Designing a minibinder against a Bacteroidota toxin

The target is a toxin from Bacteroidota, possibly a single domain of it: MTKDIVQSFLDDFKVKMMILDIVFLNNRVKNAQTLALLEIPVSKQKQIIEELAIENYSEGPIEDTNFVGSPLWVFGKSIKGHELYIKISMGLPNRSTICISFHIAEFPINYPLK

The starting binder is: NDEEEERRRRKVAEIAKLLAKFLKVFFKIFKREIKKYRKAAKKGGGGGEGFLSYLIKIFSKMLLKFLRFMILYLNNQDEEEEYIEEEYEEEEQ

This is the structural model for those sequences.
């Protein structure tokens, strides 16, 4: 995976997120537990996504069987001393971007572009 | 009428806000690309096309994406069901 490909994804994702917004699946147990433990409001979640860079890239694109045509991209980022596992997708063309995973990682995250 | 005119004014203001946000994102990318160009020029890796032409390509691509998403945004405000949080199942890493 090259730096240019990941950077292009991040640029496109952030433009779409700015206009069509982002949905956080915070009903998922691990996500909810992380937000409660670290006391992260939703406004901070969006800010954290906006700050993602290629150094945070871990894995992707991964084929998403739940949302046809919108691959999953995995990032990691240290927040308040905890390494967070972050998984995002461009979503469908006429819908918002999606943050599927936003929780403390259970295993160390690899950063191939760091 | 007055309600329709007020609604139109709100939409214009919202579009202006989104345009300002787009420009903010574009300028961050622009600064990043200038930094890359300066680093590449030091190594003698200058490109086959002018740097200005390259920046115009980036701006054009981003502007087209912004306009496309803006059209989708305006079309979806009246009929969009926002949270399709249908049972997304995903195994952890």
């Amino acid at each position: 995976m090259t730096k240019d490909i990941v950077q292009s994804f991040l640029d496109d994702f952030k433009v779409k997120m700015m206009i069509l917004d982002i949905v956080f699946l915070n009903n998922r147990v691990k996500n909810a537990q992380t937000l409660a433990l670290l006391e992260i409001p939703v406004s901070k979640q969006k800010q954290i996504i906006e700050e993602l860079a290629i150094e945070n890239y871990s894995e992707g694109p991964i084929e998403d069987t739940n949302f046809v045509g919108s691959p999953l991209w995995v990032f990691g980022k240290s927040i308040k001393g905890h390494e967070l596992y972050i998984k995002i997708s461009m979503g469908l063309p006429n819908r918002s971007t999606i943050c599927i995973s936003f929780h403390i990682a259970e295993f160390p995250i690899n950063y191939p572009l760091k | 009428n007055d309600e329709e005119e007020e609604r139109r004014r709100r939409k214009v203001a919202e579009i202006a806000k989104l345009l300002a946000k787009f420009l903010k994102v574009f300028f961050k990318i622009f600064k990043r690309e200038i930094k890359k160009y300066r680093k590449a020029a030091k190594k003698g890796g200058g490109g086959g096309e002018g740097f200005l032409s390259y920046l115009i390509k980036i701006f054009s691509k981003m502007l087209l994406k912004f306009l496309r998403f803006m059209i989708l945004y305006l079309n979806n405000q009246d009929e969009e069901e926002e949270y399709i949080e249908e049972e997304y199942e995903e195994e952890e890493q």

All structures and binding outcomes here are computed predictions, with no experimental measurements behind them.

1. Does Glu82Tyr + Ile84Asp + Glu85Asn leave the starting design's predicted binding intact? Yes, essentially untouched. In the binder's third helix, position 82 stays out of contact, Asp84 gives up target Arg95, and Asn85 keeps the hydrogen bond to target Asn27. New contacts from binder Lys36 and Tyr83 may offset the loss. The starting design remains the reference, the best so far.

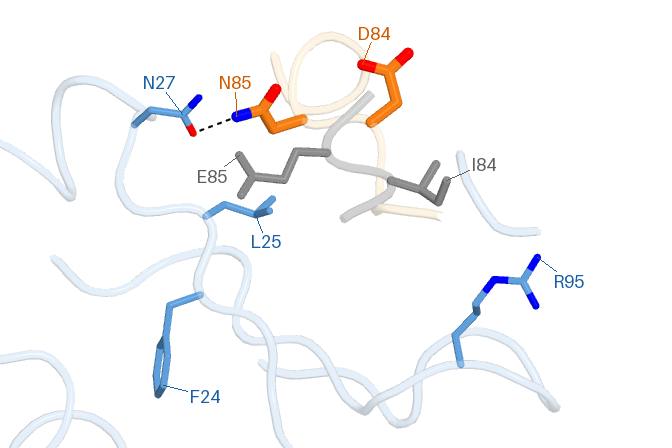
Glu85Asn and Ile84Asp near target Asn27 and Arg95, with old side chains gray, new ones orange and target residues blue. In every panel, a dashed line is a polar contact in that particular model; the description keeps to bonds found in a majority of the models.

2. Does Tyr54Arg + Lys61Arg + Ile84Tyr give better predicted affinity than the reference? Yes, better affinity. Two previously idle second-helix positions now form salt bridges, Arg54 with target Asp4 and Arg61 with target Asp12. Where isoleucine met only target Arg95, Tyr84 also reaches Val23, Phe67 and Ile98 and hydrogen-bonds to the backbone of Leu92 and Ser96. Both charge pairing and fuller packing may contribute. This variant becomes the reference.

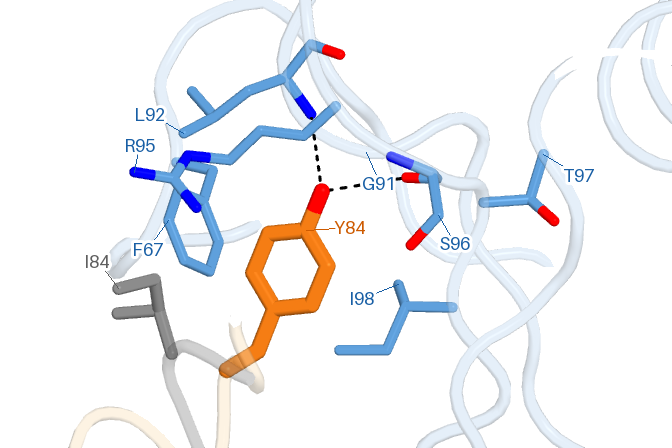
Ile84Tyr among target Phe67, Leu92, Arg95, Ser96 and Ile98.

3. Could Glu82Ile + Tyr84Ile + Tyr88His + Glu89Asp weaken the modelled interaction? Yes, it likely weakens it. None of the new residues holds a steady contact. Binder Tyr84's network disappears, as does loop residue Tyr88's packing against target Leu25, Phe67 and Ile100, and position 89's backbone bond to target Arg28. Losing both tyrosines without compensation is a plausible cause, and the reference stays.

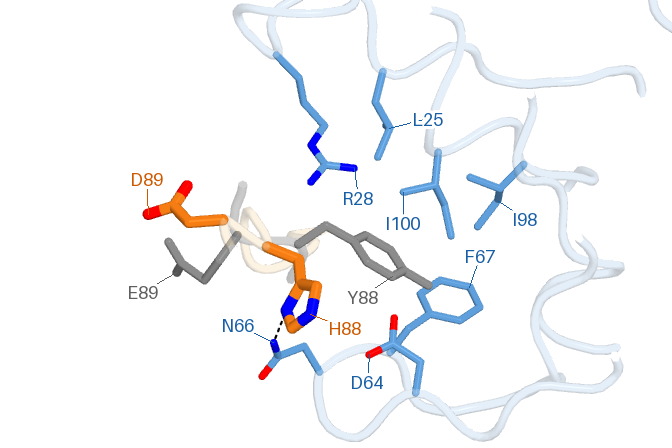
Tyr88His and Glu89Asp near target Leu25, Arg28, Phe67 and Ile100.

4. Does Leu18Ala + Glu82Val + Glu90Lys gain or lose predicted affinity? It loses a great deal. Alanine in the binder's first helix no longer reaches target Ile19, and binder Phe22 and Phe66 slip off target Met18. Val82 only grazes target Arg95. Lys90 loses glutamate's faint contacts near target Arg28 and Lys30, where a positive charge may be repelled. The variant is dropped.

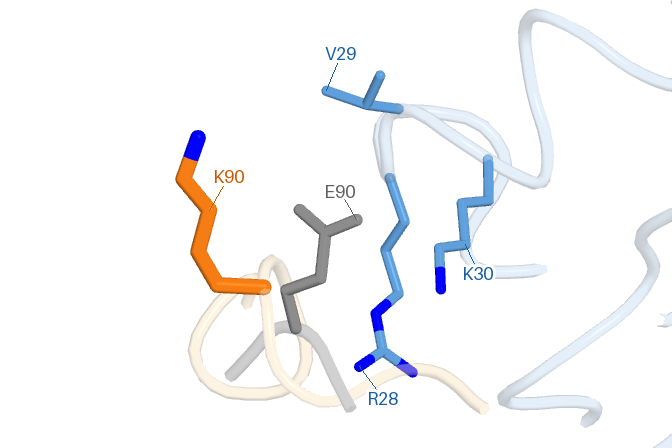
Glu90Lys beside target Arg28, Val29 and Lys30.

5. Is Arg54Lys + Arg61Asp + Lys65Phe + Glu87Ala neutral for predicted binding? No, it is severely detrimental, and no reliable bound arrangement emerges. In the reference, binder Arg54 pairs with target Asp4, Arg61 and Lys65 pair with target Asp12, and Glu87 lies against target Phe67. Replacing both partners of Asp12, one with a like charge, probably hurts. The reference stands.

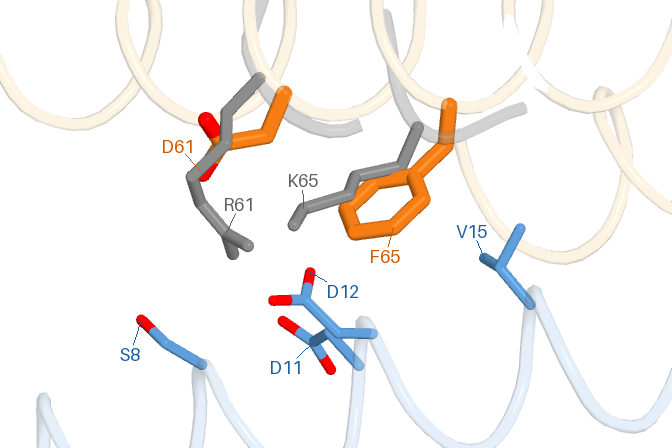
Lys65Phe and Arg61Asp, overlaid on the earlier pose, near target Ser8, Asp11, Asp12 and Val15.

6. Up, down or flat: predicted binding after Arg32Met + Phe69Gly + Glu87Lys? Sharply down, with no dependable placement on the target. Methionine cannot keep binder Arg32's salt bridge to target Asp11. Glycine removes the ring covering target Val15, Lys16, Ile19 and Leu20, and may loosen the second helix. The charge reversal at 87, beside target Phe67, could also contribute. None is kept.

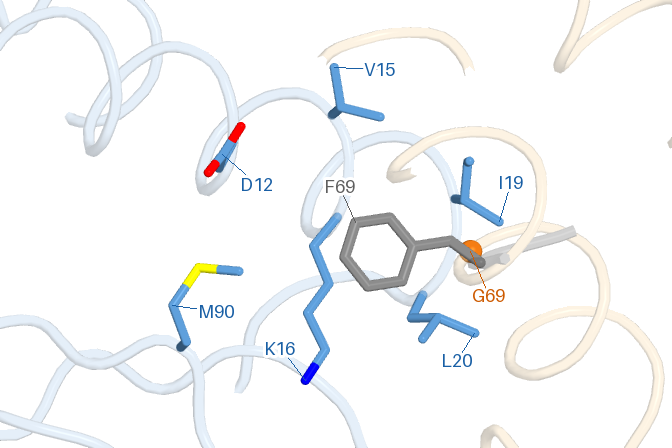
Phe69Gly, overlaid on the earlier pose, facing target Val15, Lys16, Ile19 and Leu20.

7. Does Ile29Val + Tyr84Phe + Glu91Leu leave modelled binding intact? Yes, about unchanged, though the binder shifts. Val29 brushes target Asp11 as isoleucine did, Phe84 loses steady contact, and Leu91 forfeits salt bridges to target Arg28 and Lys87. Binder Tyr83 takes over the hydrogen bonds to the backbone of target Leu92 and Ser96, which may cushion the losses. The reference is retained.

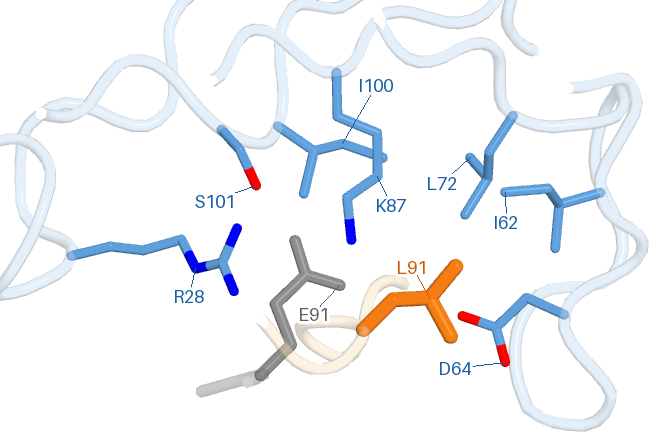
Glu91Leu near target Arg28, Lys87 and Ser101.

8. Does Phe22Trp + Leu72Tyr + Tyr84Trp improve on the reference's predicted affinity? No, it is far poorer, and the complex cannot be modelled with confidence. Each substitution enlarges a binder residue already in contact: 22 with target Val15 and Met18, 72 with Leu20 and Asn94, and 84 with Phe67 and Ile98. Crowding is a reasonable guess, though its location is unknown. The variant is discarded.

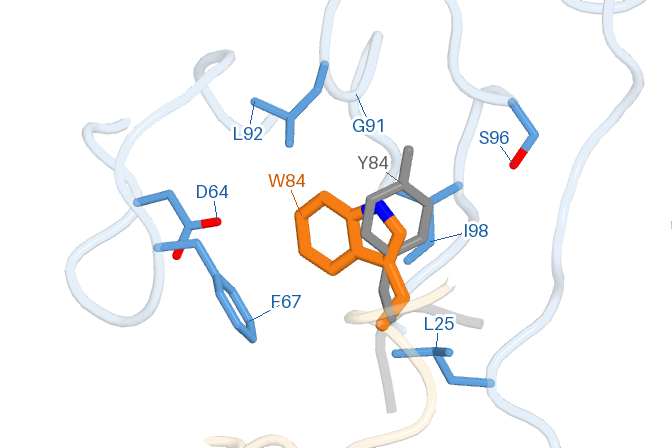
Tyr84Trp near target Phe67, Leu92, Ser96 and Ile98.

9. Could Glu81Gln weaken the predicted interaction? Unlikely; it should stay similar. This binder loop residue trades packing on target Val23 for a hydrogen bond to the backbone of target Phe24. Its charge appears dispensable, and the reference stays.

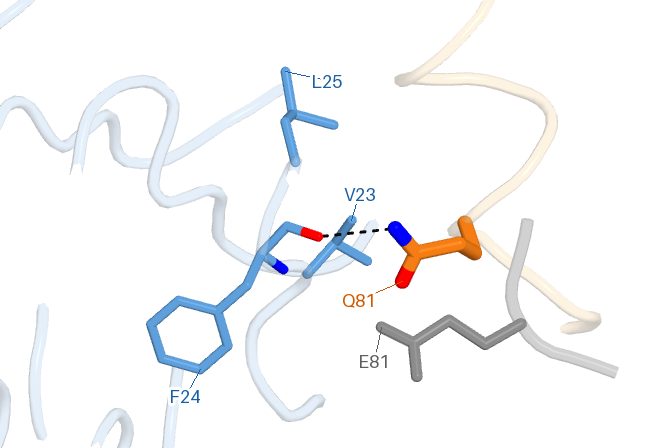
Glu81Gln near target Val23, Phe24 and Leu25, with the old binder overlaid on the new pose.

10. Does Phe66Leu gain or lose computed affinity? It loses affinity. Phenylalanine in the second helix spans target Met18 and Ile19, whereas leucine reaches only Ile19, and binder Tyr73 also lets go of Ile19. The smaller side chain probably covers this hydrophobic patch less well, so Phe66 stays.

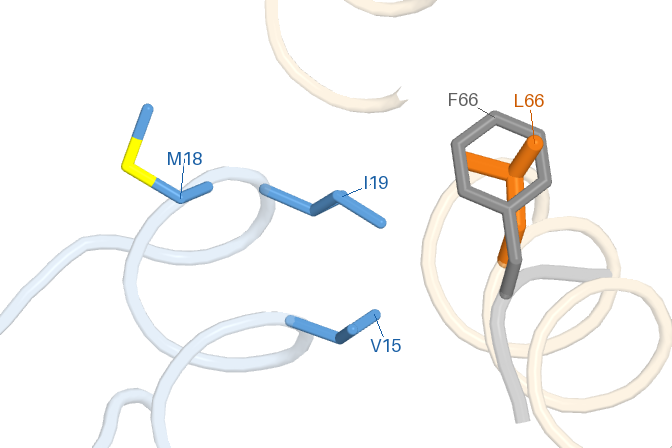
Phe66Leu facing target Val15, Met18 and Ile19.

11. Is Val25Phe neutral for predicted binding? No, it is beneficial. Valine in the first helix hardly reaches target Met18, but the ring lies against Asp11, Lys14, Val15 and Met18. It seems to fill unused space, outweighing the contacts that binder Phe22 and Phe66 lose with Met18. This variant becomes the reference.

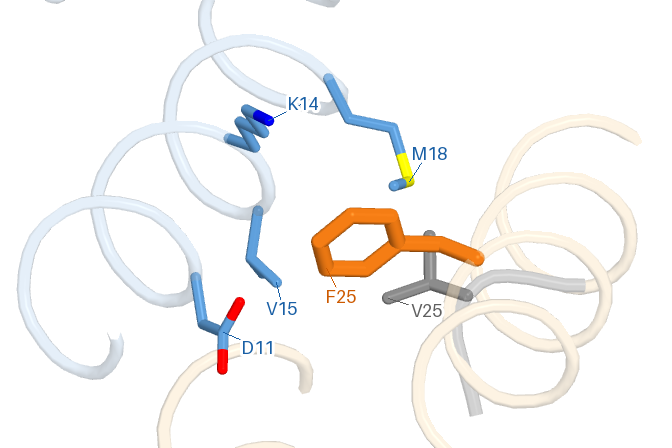
Val25Phe against target Asp11, Lys14, Val15 and Met18.

12. Up, down or flat: modelled binding after Gly46Ala? Flat. Neither residue steadily touches the target from the loop joining the binder's first two helices. Binder Gln93 loses contact with target His103 at no evident cost, and the reference keeps its glycine.

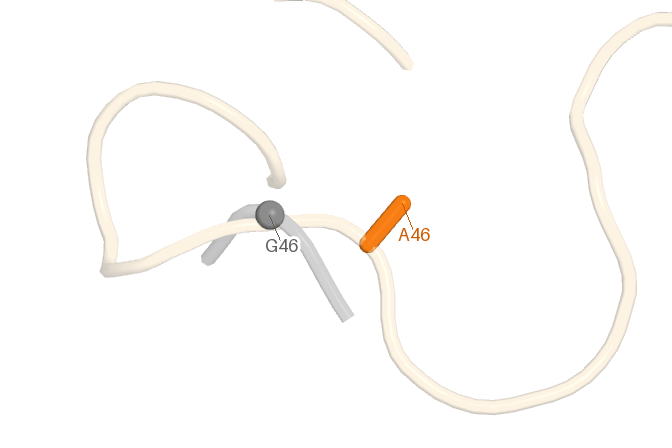
Gly46Ala, with no target residue close enough to draw.

13. Does Leu18Lys + Met62Leu + Tyr73Asn + Tyr88Val leave predicted binding intact? Yes, and it improves it. Lys18 keeps leucine's packing on target Ile19 and adds a hydrogen bond to its backbone. Leu62 extends from target Asp11 to Asp12, while Asn73 preserves contact with target Ile19 and Leu20. Val88 surrenders tyrosine's broad contacts, so the net gain is only partly explained. All four enter the reference together.

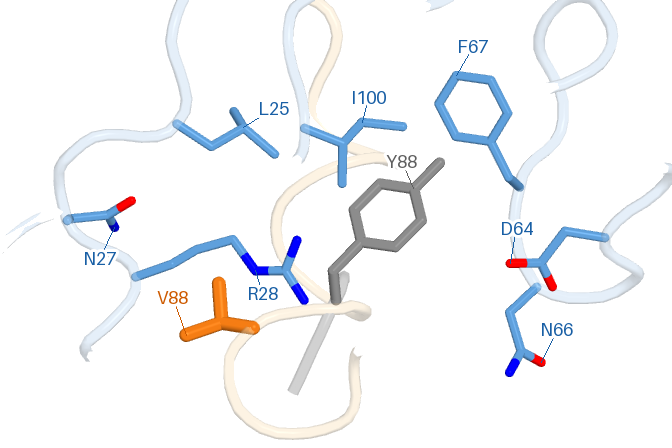
Tyr88Val near target Leu25, Arg28, Phe67 and Ile100.

14. Does Lys21Arg + Glu90Met + Glu91Met + Gln93Arg give better predicted affinity? No, about equal, with the binder repositioned. Arg21 still meets target Met18 and pairs with Glu50, but nears the like-charged Lys46. In the binder's tail, Met90 makes scant contact, Met91 gains target Phe67 and Ile100, and Arg93 leaves target Tyr85, His103 and Ala105. These exchanges seem to cancel, and the reference holds.

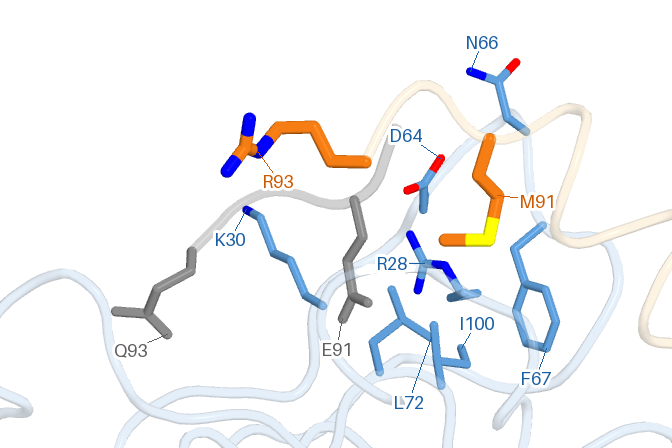
Gln93Arg and Glu91Met near target Arg28, Phe67 and Ile100, with the old binder overlaid on the new pose.

15. Could Phe25Trp + Arg32His + Leu72Tyr + Glu79Arg weaken the modelled interaction? Yes, it likely weakens it greatly. Trp25 and His32 both lose target Asp11, the latter giving up a salt bridge, and binder Arg54's bridge to target Asp4 also goes. Tyr72 only skims target Asn94, where leucine packed, and position 79 remains marginal. The lost charge pairs may explain much of the decline. The variant is set aside.

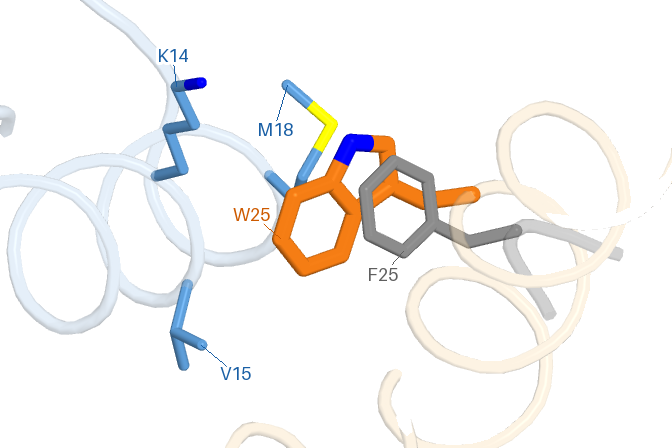
Phe25Trp by target Lys14, Val15 and Met18, with the old binder overlaid on the new pose.

16. Does Glu5Pro + Gly47Thr + Glu81Gln gain or lose predicted affinity? Neither; it is conserved. Binder positions 5 and 47 make no steady contact before or after. Gln81 swaps a glancing touch on target Arg95 for hydrogen bonding to Ser96, without apparent benefit. The reference stays.

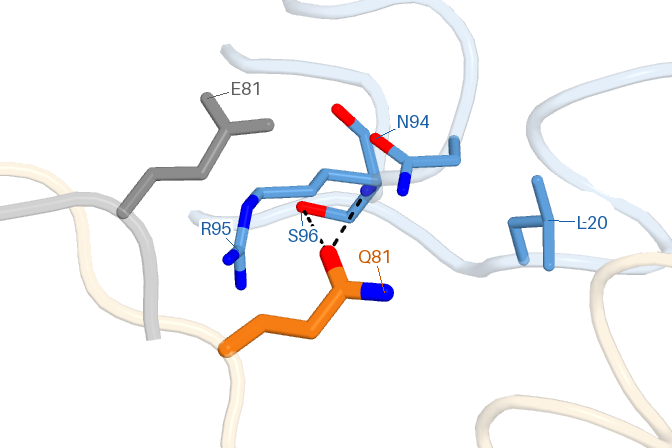
Glu81Gln near target Arg95 and Ser96, with the old binder overlaid on the new pose.

17. Is Lys43Glu + Phe69Tyr + Glu81Gln neutral for computed binding? Yes, neutral. Binder position 43 remains out of contact, and Gln81 loses a marginal touch. Tyr69 covers target Val15, Lys16, Ile19 and Leu20 just as phenylalanine did, suggesting that the ring matters and the hydroxyl is tolerated. The reference is unchanged.

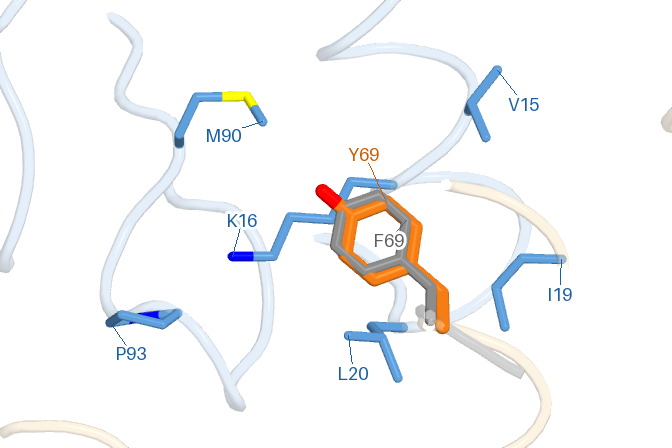
Phe69Tyr against target Val15, Lys16, Ile19 and Leu20.

18. Up, down or flat: predicted binding after Lys18Tyr + Met70Ile + Glu81Gln + Tyr83Glu? Far down, and the binder moves. Tyr18 packs on target Ile19 and Leu20 but loses lysine's backbone hydrogen bond, while Ile70 loses Ile19 altogether. Gln81 rests on target Arg95, and position 83 remains marginal. Binder Lys21 and Phe22 leave target Met18 and Val15, so disturbed central packing is a likely cause. The reference stays.

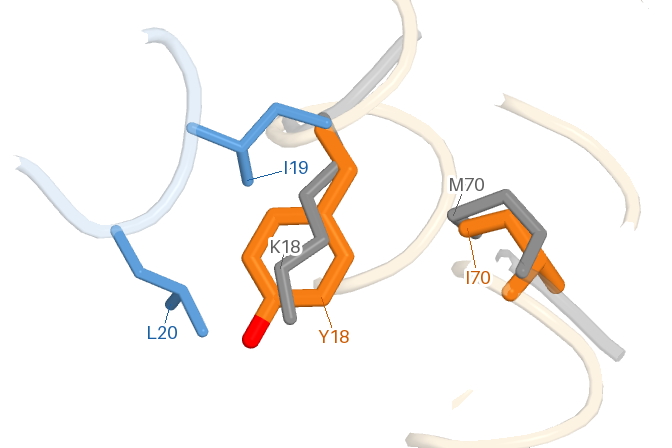
Lys18Tyr and Met70Ile by target Ile19 and Leu20, with the old binder overlaid on the new pose.

The best design is variant 13, which includes the substitutions of variants 2 and 11. It has a confidently modelled interface and far better predicted binding than the start.

Its sequence is: NDEEEERRRRKVAEIAKKLAKFLKFFFKIFKREIKKYRKAAKKGGGGGEGFLSRLIKIFSRLLLKFLRFMILNLNNQDEEEEYYEEEVEEEEQ

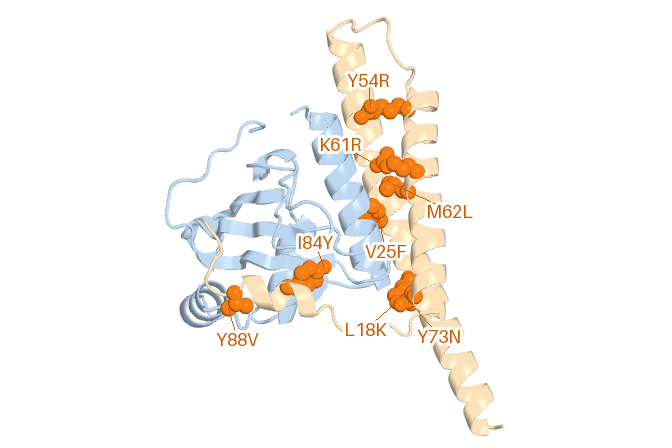
The final complex, with the target pale blue, the binder pale orange and side chains that differ from the start as orange spheres.

What does this target want from a binder? The predictions favor aromatic cover over target Val15, Met18, Ile19 and Leu20, supplied by binder Phe22, Phe25, Phe66 and Phe or Tyr at 69. The evidence is cleanest for phenylalanine at 25 and 66, each tested alone. At target Ile19, they favor a side chain that both packs and hydrogen-bonds, such as binder Lys18, with Met70 alongside.

They also favor positive charges along the target's acidic stretch: binder Arg32 facing Asp11, Lys36 and Arg54 facing Asp4, and Arg61 and Lys65 facing Asp12. Binder Tyr84 adds packing on target Phe67 and Ile98, although the third helix and tail can rearrange at little predicted cost.

Avoid shrinking the central rings or stripping those positive charges. Tryptophan at binder positions 22, 25 or 84 and tyrosine at 72 also warrant caution, though each was tried only alongside other substitutions.